The target is the protein component of ribonuclease P from Thermodesulfobacteriaceae, part of the enzyme that trims precursor transfer RNA. Its binding site combines exposed β-strands with neighboring helices and loops, where hydrophobic side chains lie among many lysines and arginines.

Target sequence: MSSLKKEGLSSKERLTLNKDFKRVFKEGKKIWVGRHLLIIYCPNQLGLRRLGLVVSGKIGKAVERNKVKRLLRELFRKNKELFPEGVDLIMIPHPNLKNLSYGELLELVRKNLSSGRNRNLNAEKTFA

The starting design is a 68-residue minibinder that meets the site with two helices and two strands.

Starting sequence: QSIYERIDEALDALADALEEEHGEFVEEEGEDEDEYFITPYIGENDPAFEPYMELIRLQDELEELENQ

The predicted pose of the binder on its target:
């Protein structure tokens, strides 16, 4: 894994500044991956994708949190083509994400990114 | 207020809590290649904790509505 880690997620691909997290939270488009993951993204002017993660103690102990972080970094690193170019992405895992394998997570993400998953939810949410 | 508006409000509160409170961010560091990947860690005493928990609760509510 060491060589893939350097190739897929350099320091330039990491979202680290509080102002950038704030911008994405406030302005970003939201993609819901069931009840496991929220992905929020917002265009940047940098020509590359950057990833930020928000992880809470509610997910579990350190080993469980590290599993979740690793799953999300691998998802981003190995599947950059699923995400728009030139965006800042924030991934916010639900605590139940720790119960998924990488393959299960990838299938859910692909389903929610490539389908019309958000098309009728707005009508339902306005009625709720 | 729609569930999506409540989610947006939780995200706004999360953003405000993260910016305001973290002049020195409490970060989790690992031993692997990602030790320099600074990830906000939200403990229960962090001002971002309640907005984070609200977001998690709203995710569950949204899923329940979709399954009905």
């Amino acid at each position: 894994m060491s060589s893939l880690k350097k190739e897929g997620l350099s320091s330039k691909e990491r979202l680290t500044l509080n102002k950038d997290f704030k911008r994405v939270f406030k302005e970003g488009k939201k993609i819901w991956v069931g009840r496991h993951l929220l992905i929020i993204y917002c265009p940047n002017q940098l020509g590359l994708r950057r990833l930020g993660l928000v992880v809470s103690g509610k997910i579990g102990k350190a080993v469980e949190r590290n599993k979740v972080k690793r799953l999300l970094r691998e998802l981003f690193r190995k599947n950059k083509e699923l995400f728009p170019e030139g965006v800042d992405l924030i991934m916010i895992p639900h605590p139940n994400l720790k119960n998924l394998s990488y393959g299960e997570l990838l299938e859910l993400v692909r389903k929610n990114l490539s389908s019309g998953r958000n098309r009728n939810l707005n009508a339902e949410k306005t009625f709720a | 207020q729609s569930i999506y508006e409540r989610i947006d409000e939780a995200l706004d509160a999360l953003a405000d809590a993260l910016e305001e409170e973290h002049g020195e961010f409490v970060e989790e560091e690992g031993e692997d290649e990602d030790e320099y990947f600074i990830t906000p860690y939200i403990g229960e005493n962090d001002p971002a904790f309640e907005p984070y928990m609200e977001l998690i609760r709203l995710q569950d509510e949204l899923e329940e509505l979709e399954n009905q």

All structures and effects on binding here are a prediction model's best guesses, not measurements. Each step mutates the template, the best design so far, and is judged against it. Mutations are always in the binder, and three-letter residue names belong to the target unless marked as the binder's.

After glutamate 28 to aspartate and aspartate 60 to threonine, the predicted affinity is about the same. The original glutamate pairs with Arg65 and Lys69, and the original aspartate hydrogen-bonds to His94. The mutant cannot be placed confidently, so the fate of these contacts is unknown. The starting design remains the template.

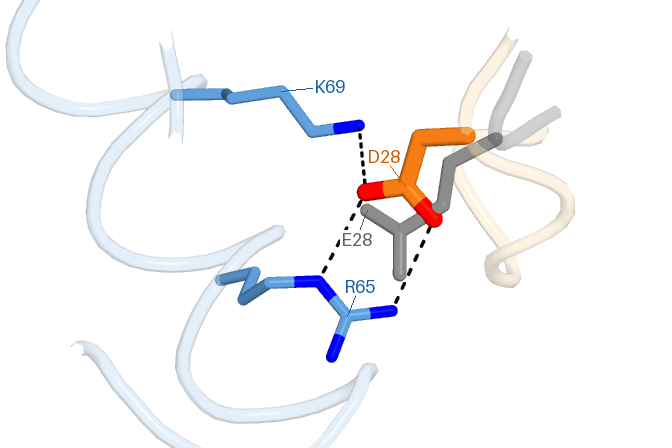
Glutamate 28 to aspartate near Arg65 and Lys69, with the old side chain gray, the new one orange and target residues blue. Dashes in these pictures mark polar contacts in a single prediction; the text follows the consensus of the predictions, so the two can differ.

Leucine 11 to proline with phenylalanine 37 to aspartate is predicted to reduce affinity. The leucine rests against Phe25, Lys30 and Ile40, and the phenylalanine against Leu9, Arg14 and Leu51. No reliable complex emerges, but proline may disrupt the first helix, and aspartate replaces a hydrophobic contact with a charge.

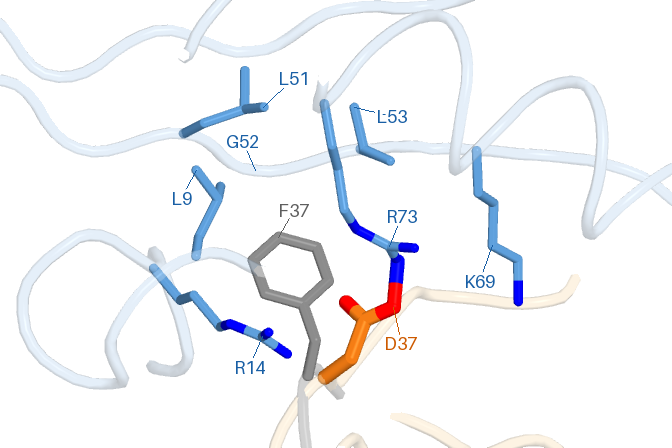
Phenylalanine 37 to aspartate near Leu9, Arg14 and Leu51.

After tyrosine 4 to glutamate and tyrosine 41 to phenylalanine, the binder is expected to bind as before. Position 4 trades contact with Trp32 and Leu121 for a salt bridge to Lys30, while position 41 loses its hold on Gly57 and Arg65. Gain and loss may cancel, and neither mutation is kept.

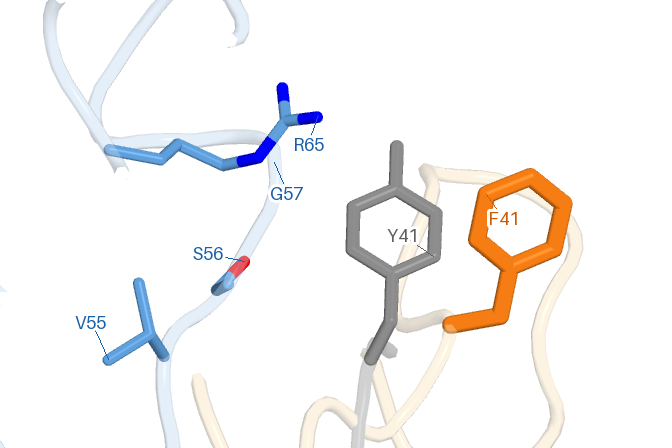
Tyrosine 41 to phenylalanine near Gly57 and Arg65.

With phenylalanine 25 to glutamate and phenylalanine 37 to isoleucine, the computed affinity is essentially unchanged. The first ring only grazes Asn18, and the second gives way to another hydrophobic side chain. The mutant's placement is too uncertain to explain the result.

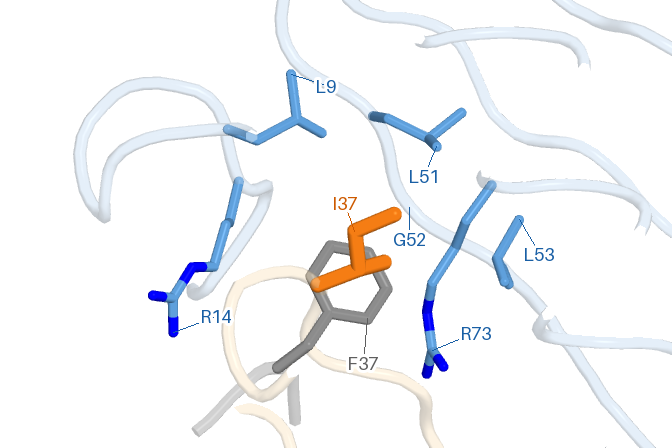
Phenylalanine 37 to isoleucine near Leu9, Arg14 and Leu51.

Tyrosine 41 to leucine with glutamine 59 to glutamate lowers the predicted affinity. In the template, the tyrosine lies against Gly57 and Arg65, and the glutamine against Trp32. Losing the ring or putting a charge beside the tryptophan could be costly, but there is no dependable structure to show which.

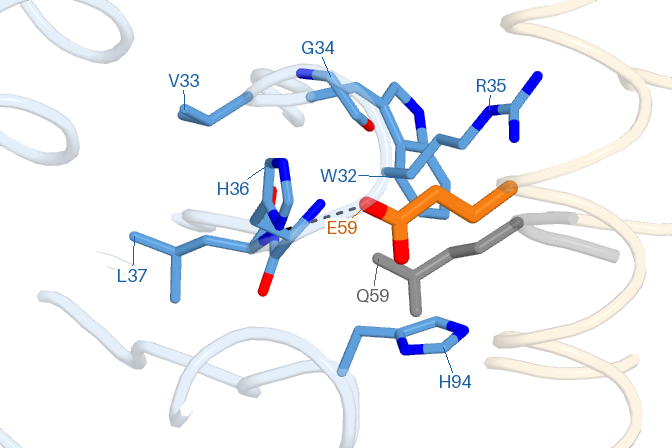
Glutamine 59 to glutamate near Trp32 and His94.

After glutamate 33 to leucine and isoleucine 56 to tryptophan, the binder is predicted to bind about as well. The loop glutamate has no lasting target contact, while the isoleucine touches His94 and Pro95. How the bulkier tryptophan fits is unresolved, and the template stands.

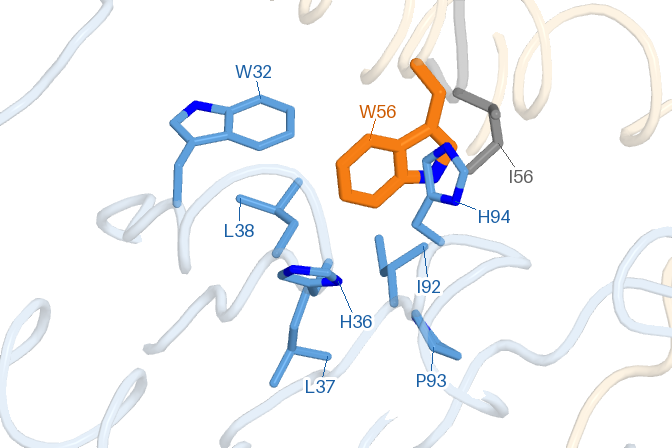
Isoleucine 56 to tryptophan near Ile92, Pro93 and His94.

With isoleucine 3 to tyrosine and leucine 11 to methionine, the modelled affinity is lower. Position 3 makes no steady contact in the template. Flexible methionine may fill the patch at Phe25 and Ile40 less well than leucine, though the mutant's position on the target is uncertain.

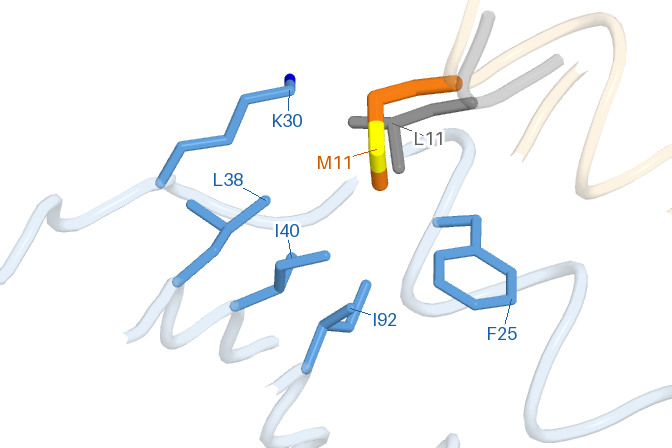
Leucine 11 to methionine near Phe25, Lys30 and Ile40.

Proline 40 to valine with glutamate 66 to glutamine is predicted to enhance affinity greatly. The proline, in the second strand, touches Phe21 and makes a backbone hydrogen bond with Val55. Valine supplies the amide hydrogen that proline lacks, pairs with both Leu53 and Val55, and contacts Val54. The binder shifts, and its Asp34 gains a backbone bond to Arg49, while position 66 leaves Leu121. Better strand pairing is the likeliest explanation, although the mutations are not tested apart. Both enter the template.

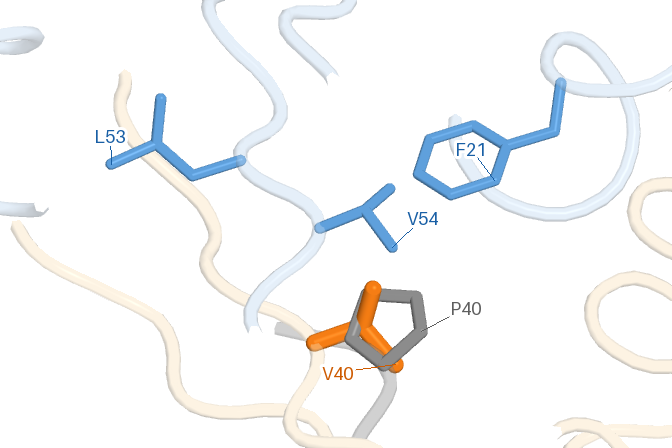
Proline 40 to valine near Phe21, Leu53 and Val54.

After leucine 14 to tyrosine and glutamate 28 to histidine, the binder is expected to bind far more loosely. The leucine sits against Phe25, and the glutamate now pairs with Arg73. No trustworthy structure results, but tyrosine may crowd the hydrophobic patch, and histidine removes a complementary charge.

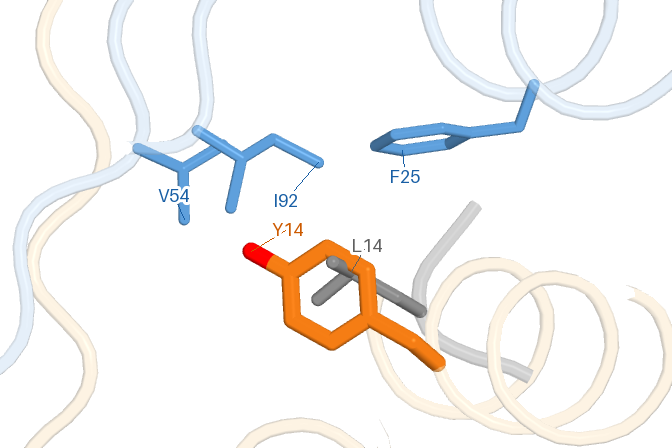
Leucine 14 to tyrosine near Phe25, Val54 and Ile92.

With tyrosine 36 to asparagine and tyrosine 41 to phenylalanine, the predicted affinity falls. Phenylalanine keeps the contacts with Ser56, Gly57 and Arg65. Position 36, however, loses both its contact with Arg50 and its backbone bonds to Arg49 and Leu51. Asparagine is a poor strand former and probably frays this end of the pairing.

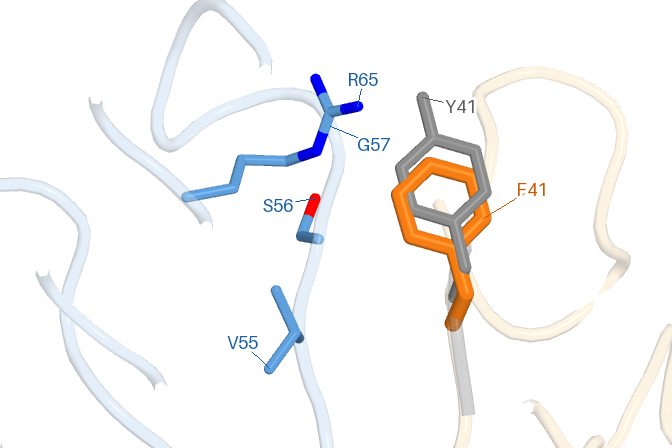
Tyrosine 41 to phenylalanine near Ser56, Gly57 and Arg65.

Glutamate 28 to aspartate with aspartate 34 to asparagine is predicted to be affinity-neutral. The shorter acid at position 28 switches from Arg73 to Lys69, while position 34 gives up its salt bridge and backbone bond to Arg49. New contacts elsewhere, including one from the binder's Leu18 to Phe25, may compensate. Neither mutation is kept.

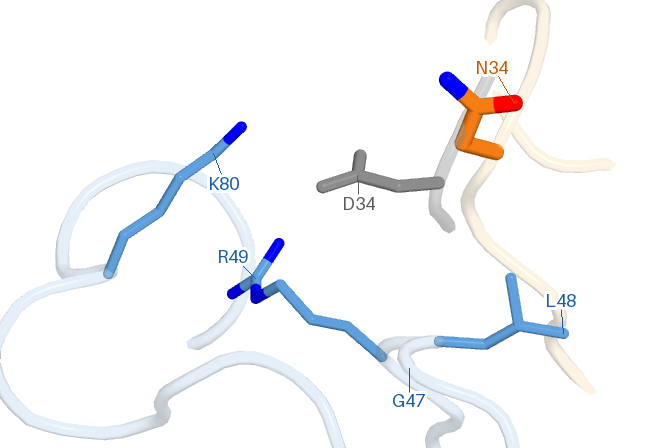
Aspartate 34 to asparagine near Arg49 and Lys80.

After aspartate 32 to tyrosine and phenylalanine 37 to isoleucine, the binder is predicted to bind more tightly. Position 32 exchanges a salt bridge with Lys80 for a glancing contact with Lys5. Isoleucine keeps the ring's current partners, Leu51, Phe76 and Arg77. The binder shifts, bringing its Glu27 to Lys69 and its Glu28 to Arg14. Both new residues favor strands, which may help, but isoleucine brought no gain in its earlier pairing and the contacts do not settle the cause. Both are carried forward.

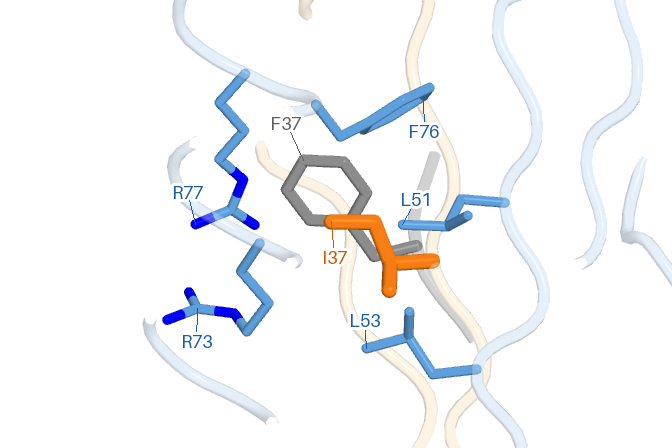
Phenylalanine 37 to isoleucine near Leu51, Phe76 and Arg77.

With leucine 11 to isoleucine and leucine 18 to phenylalanine, the computed affinity is lower. Position 11 keeps Lys30 and Leu38 but loses Phe25, and position 18 trades Phe21 for Val54. Each thus gives up an aromatic partner, suggesting that shape matters here as well as hydrophobicity.

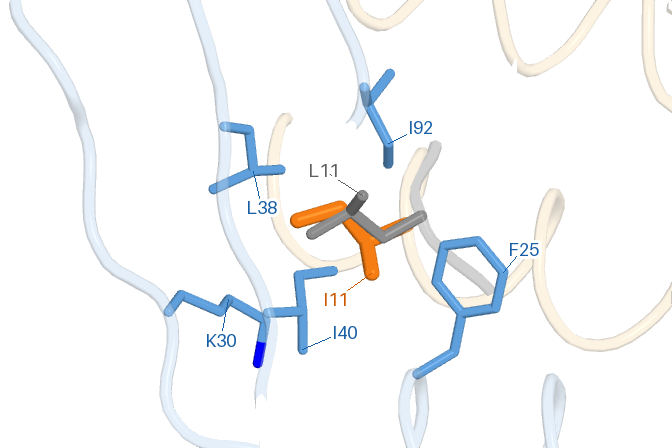
Leucine 11 to isoleucine near Phe25, Lys30 and Leu38.

Glutamine 59 to glycine with glutamate 64 to aspartate enhances the predicted affinity. Glycine forfeits a hydrogen bond to the Gly34 backbone and most of the contact with Trp32. The aspartate forms a salt bridge with Arg35, where glutamate had no steady partner. That bridge, or the room freed beside Trp32, may account for the gain, and both mutations join the template.

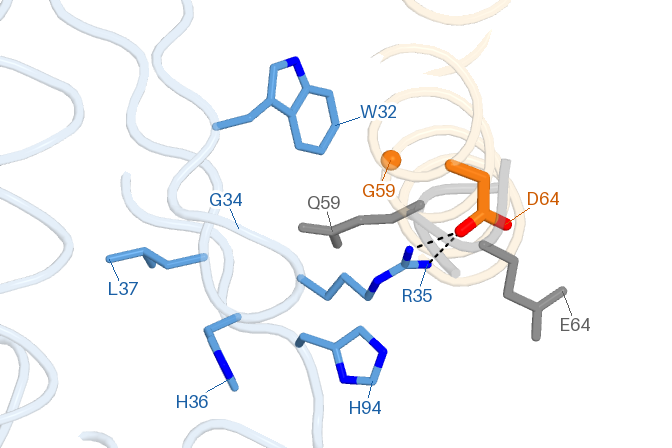
Glutamine 59 to glycine and glutamate 64 to aspartate near Trp32, Gly34 and Arg35.

After glutamate 27 to tyrosine and glutamate 63 to aspartate, the binder is expected to bind more loosely. Tyrosine abandons the salt bridge to Lys69 and leans on Arg14, while position 63 swaps a bridge to Arg119 for one to Arg35. The binder shifts, and its Glu28 and Glu29 lose their bridges to Arg14 and Arg73. Weaker charge pairing along the first strand is a plausible cause.

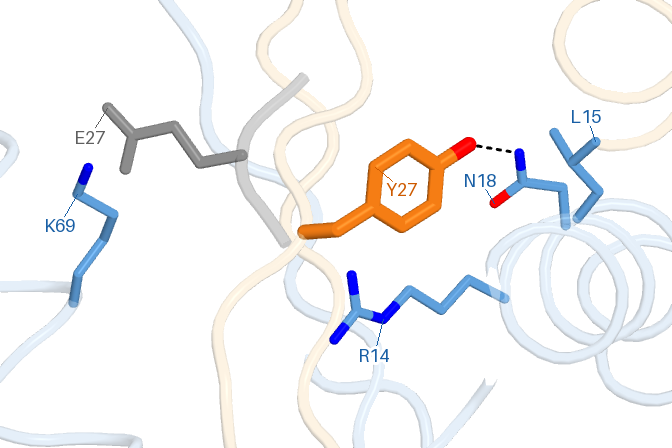
Glutamate 27 to tyrosine near Arg14 and Lys69.

With phenylalanine 25 to arginine and aspartate 60 to glutamate, the predicted affinity is higher. The arginine lies against Leu17, where the ring had no lasting contact. The aspartate bonded to Arg35 through a backbone contact, whereas the longer glutamate lies along Arg35 and reaches His94 with a hydrogen bond. Either added contact could help, and both mutations are retained.

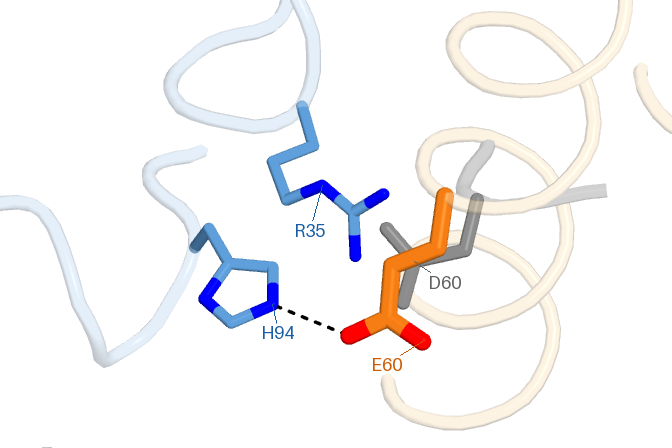
Aspartate 60 to glutamate near Arg35 and His94.

Glutamate 31 to phenylalanine with isoleucine 56 to tyrosine is predicted to reduce affinity sharply. Phenylalanine keeps the contact with Leu9 and removes a like charge near Glu13. Tyrosine leaves Pro95, spreads across Leu37, Ile92, Pro93 and His94, and bonds to the Ile92 backbone. Meanwhile the binder's Leu55 loses Ile92 and its Glu60 no longer lies against His94. The ring may displace its neighbors, but tryptophan here caused no decline on the starting design, and the contacts do not explain so large a loss.

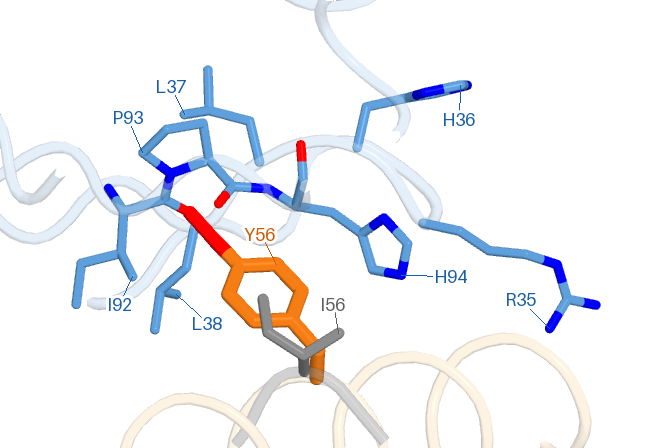
Isoleucine 56 to tyrosine near Leu37, Ile92, Pro93 and His94.

After tyrosine 52 to phenylalanine and leucine 55 to valine, the binder is expected to bind much as before. Phenylalanine loses the hydrogen bond to the Pro93 backbone but keeps Ser56 and Ile92 and adds Val54. The shorter valine only brushes Trp32 and Leu38. A new salt bridge from the binder's Asp12 to Lys26 may offset these losses, and the template is unchanged.

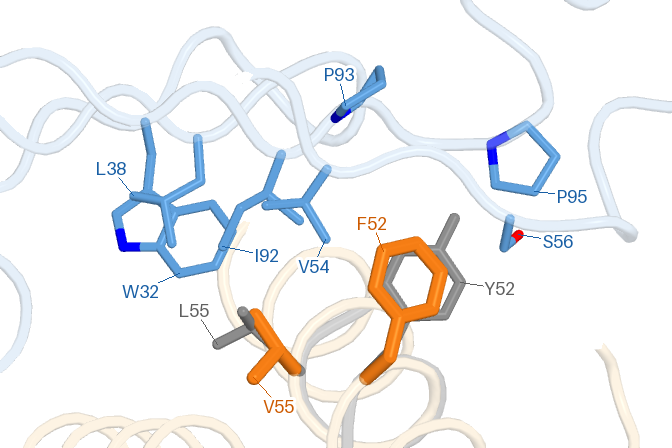
Tyrosine 52 to phenylalanine and leucine 55 to valine near Trp32, Leu38, Ile92 and Pro93.

With glutamate 44 to aspartate and glycine 59 to aspartate, the modelled affinity is lower. Position 44 loses only faint contacts with Gly57 and Lys58. The aspartate at position 59 touches Trp32 and hydrogen-bonds to His94, yet burying its charge may cost more than those contacts return. The earlier result with glutamate at this position is consistent with that reading.

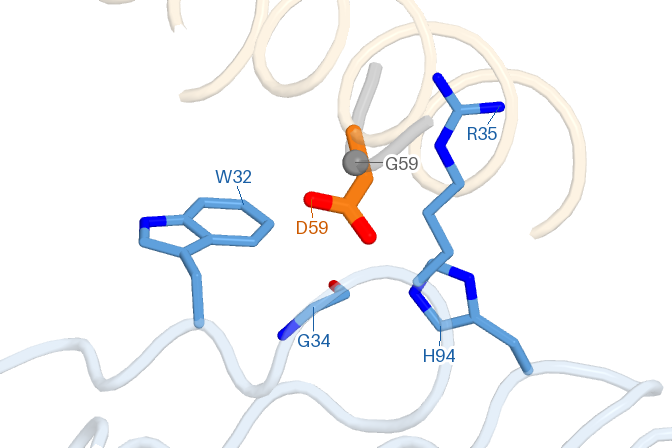
Glycine 59 to aspartate near Trp32, Arg35 and His94.

The best design is therefore the template that gained arginine 25 and glutamate 60, and it also carries tyrosine 32, isoleucine 37, valine 40, glycine 59, aspartate 64 and glutamine 66. Its interface is modelled with confidence, and it is predicted to bind far more tightly than the starting design.

Final sequence: QSIYERIDEALDALADALEEEHGERVEEEGEYEDEYIITVYIGENDPAFEPYMELIRLGEELEDLQNQ

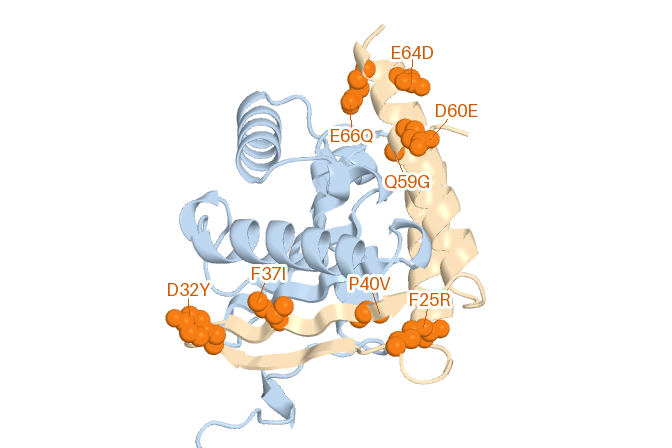
The final complex, with the target pale blue, the binder pale orange and side chains that differ from the start as orange spheres.

The predictions favor a binder that extends the target's sheet, with positions 34 to 42 pairing along the backbone from Arg49 to Gly57. This stretch suits strand-forming residues, such as tyrosine at binder position 36, isoleucine at 37 and valine at 40. In the first helix, leucines at 11, 14 and 18 cover the patch around Phe21 and Phe25, and every design that replaces one is predicted to bind more weakly. In the second helix, hydrophobic side chains at 52, 55 and 56 meet Trp32, Leu38, Ile92 and Pro95, with some tolerance at 52 and 55.

Around this core, the predictions favor acids at binder positions 27 to 29 and 35, facing Arg14, Arg49, Lys69, Arg73, Arg77 and Lys80, and at 60, 63 and 64, facing Arg35 and His94. They argue against proline in the paired strand or first helix, asparagine at 36, an acid at 59, and loss of the charges at 27 and 28. Because the mutations come in pairs, each of these preferences remains an inference.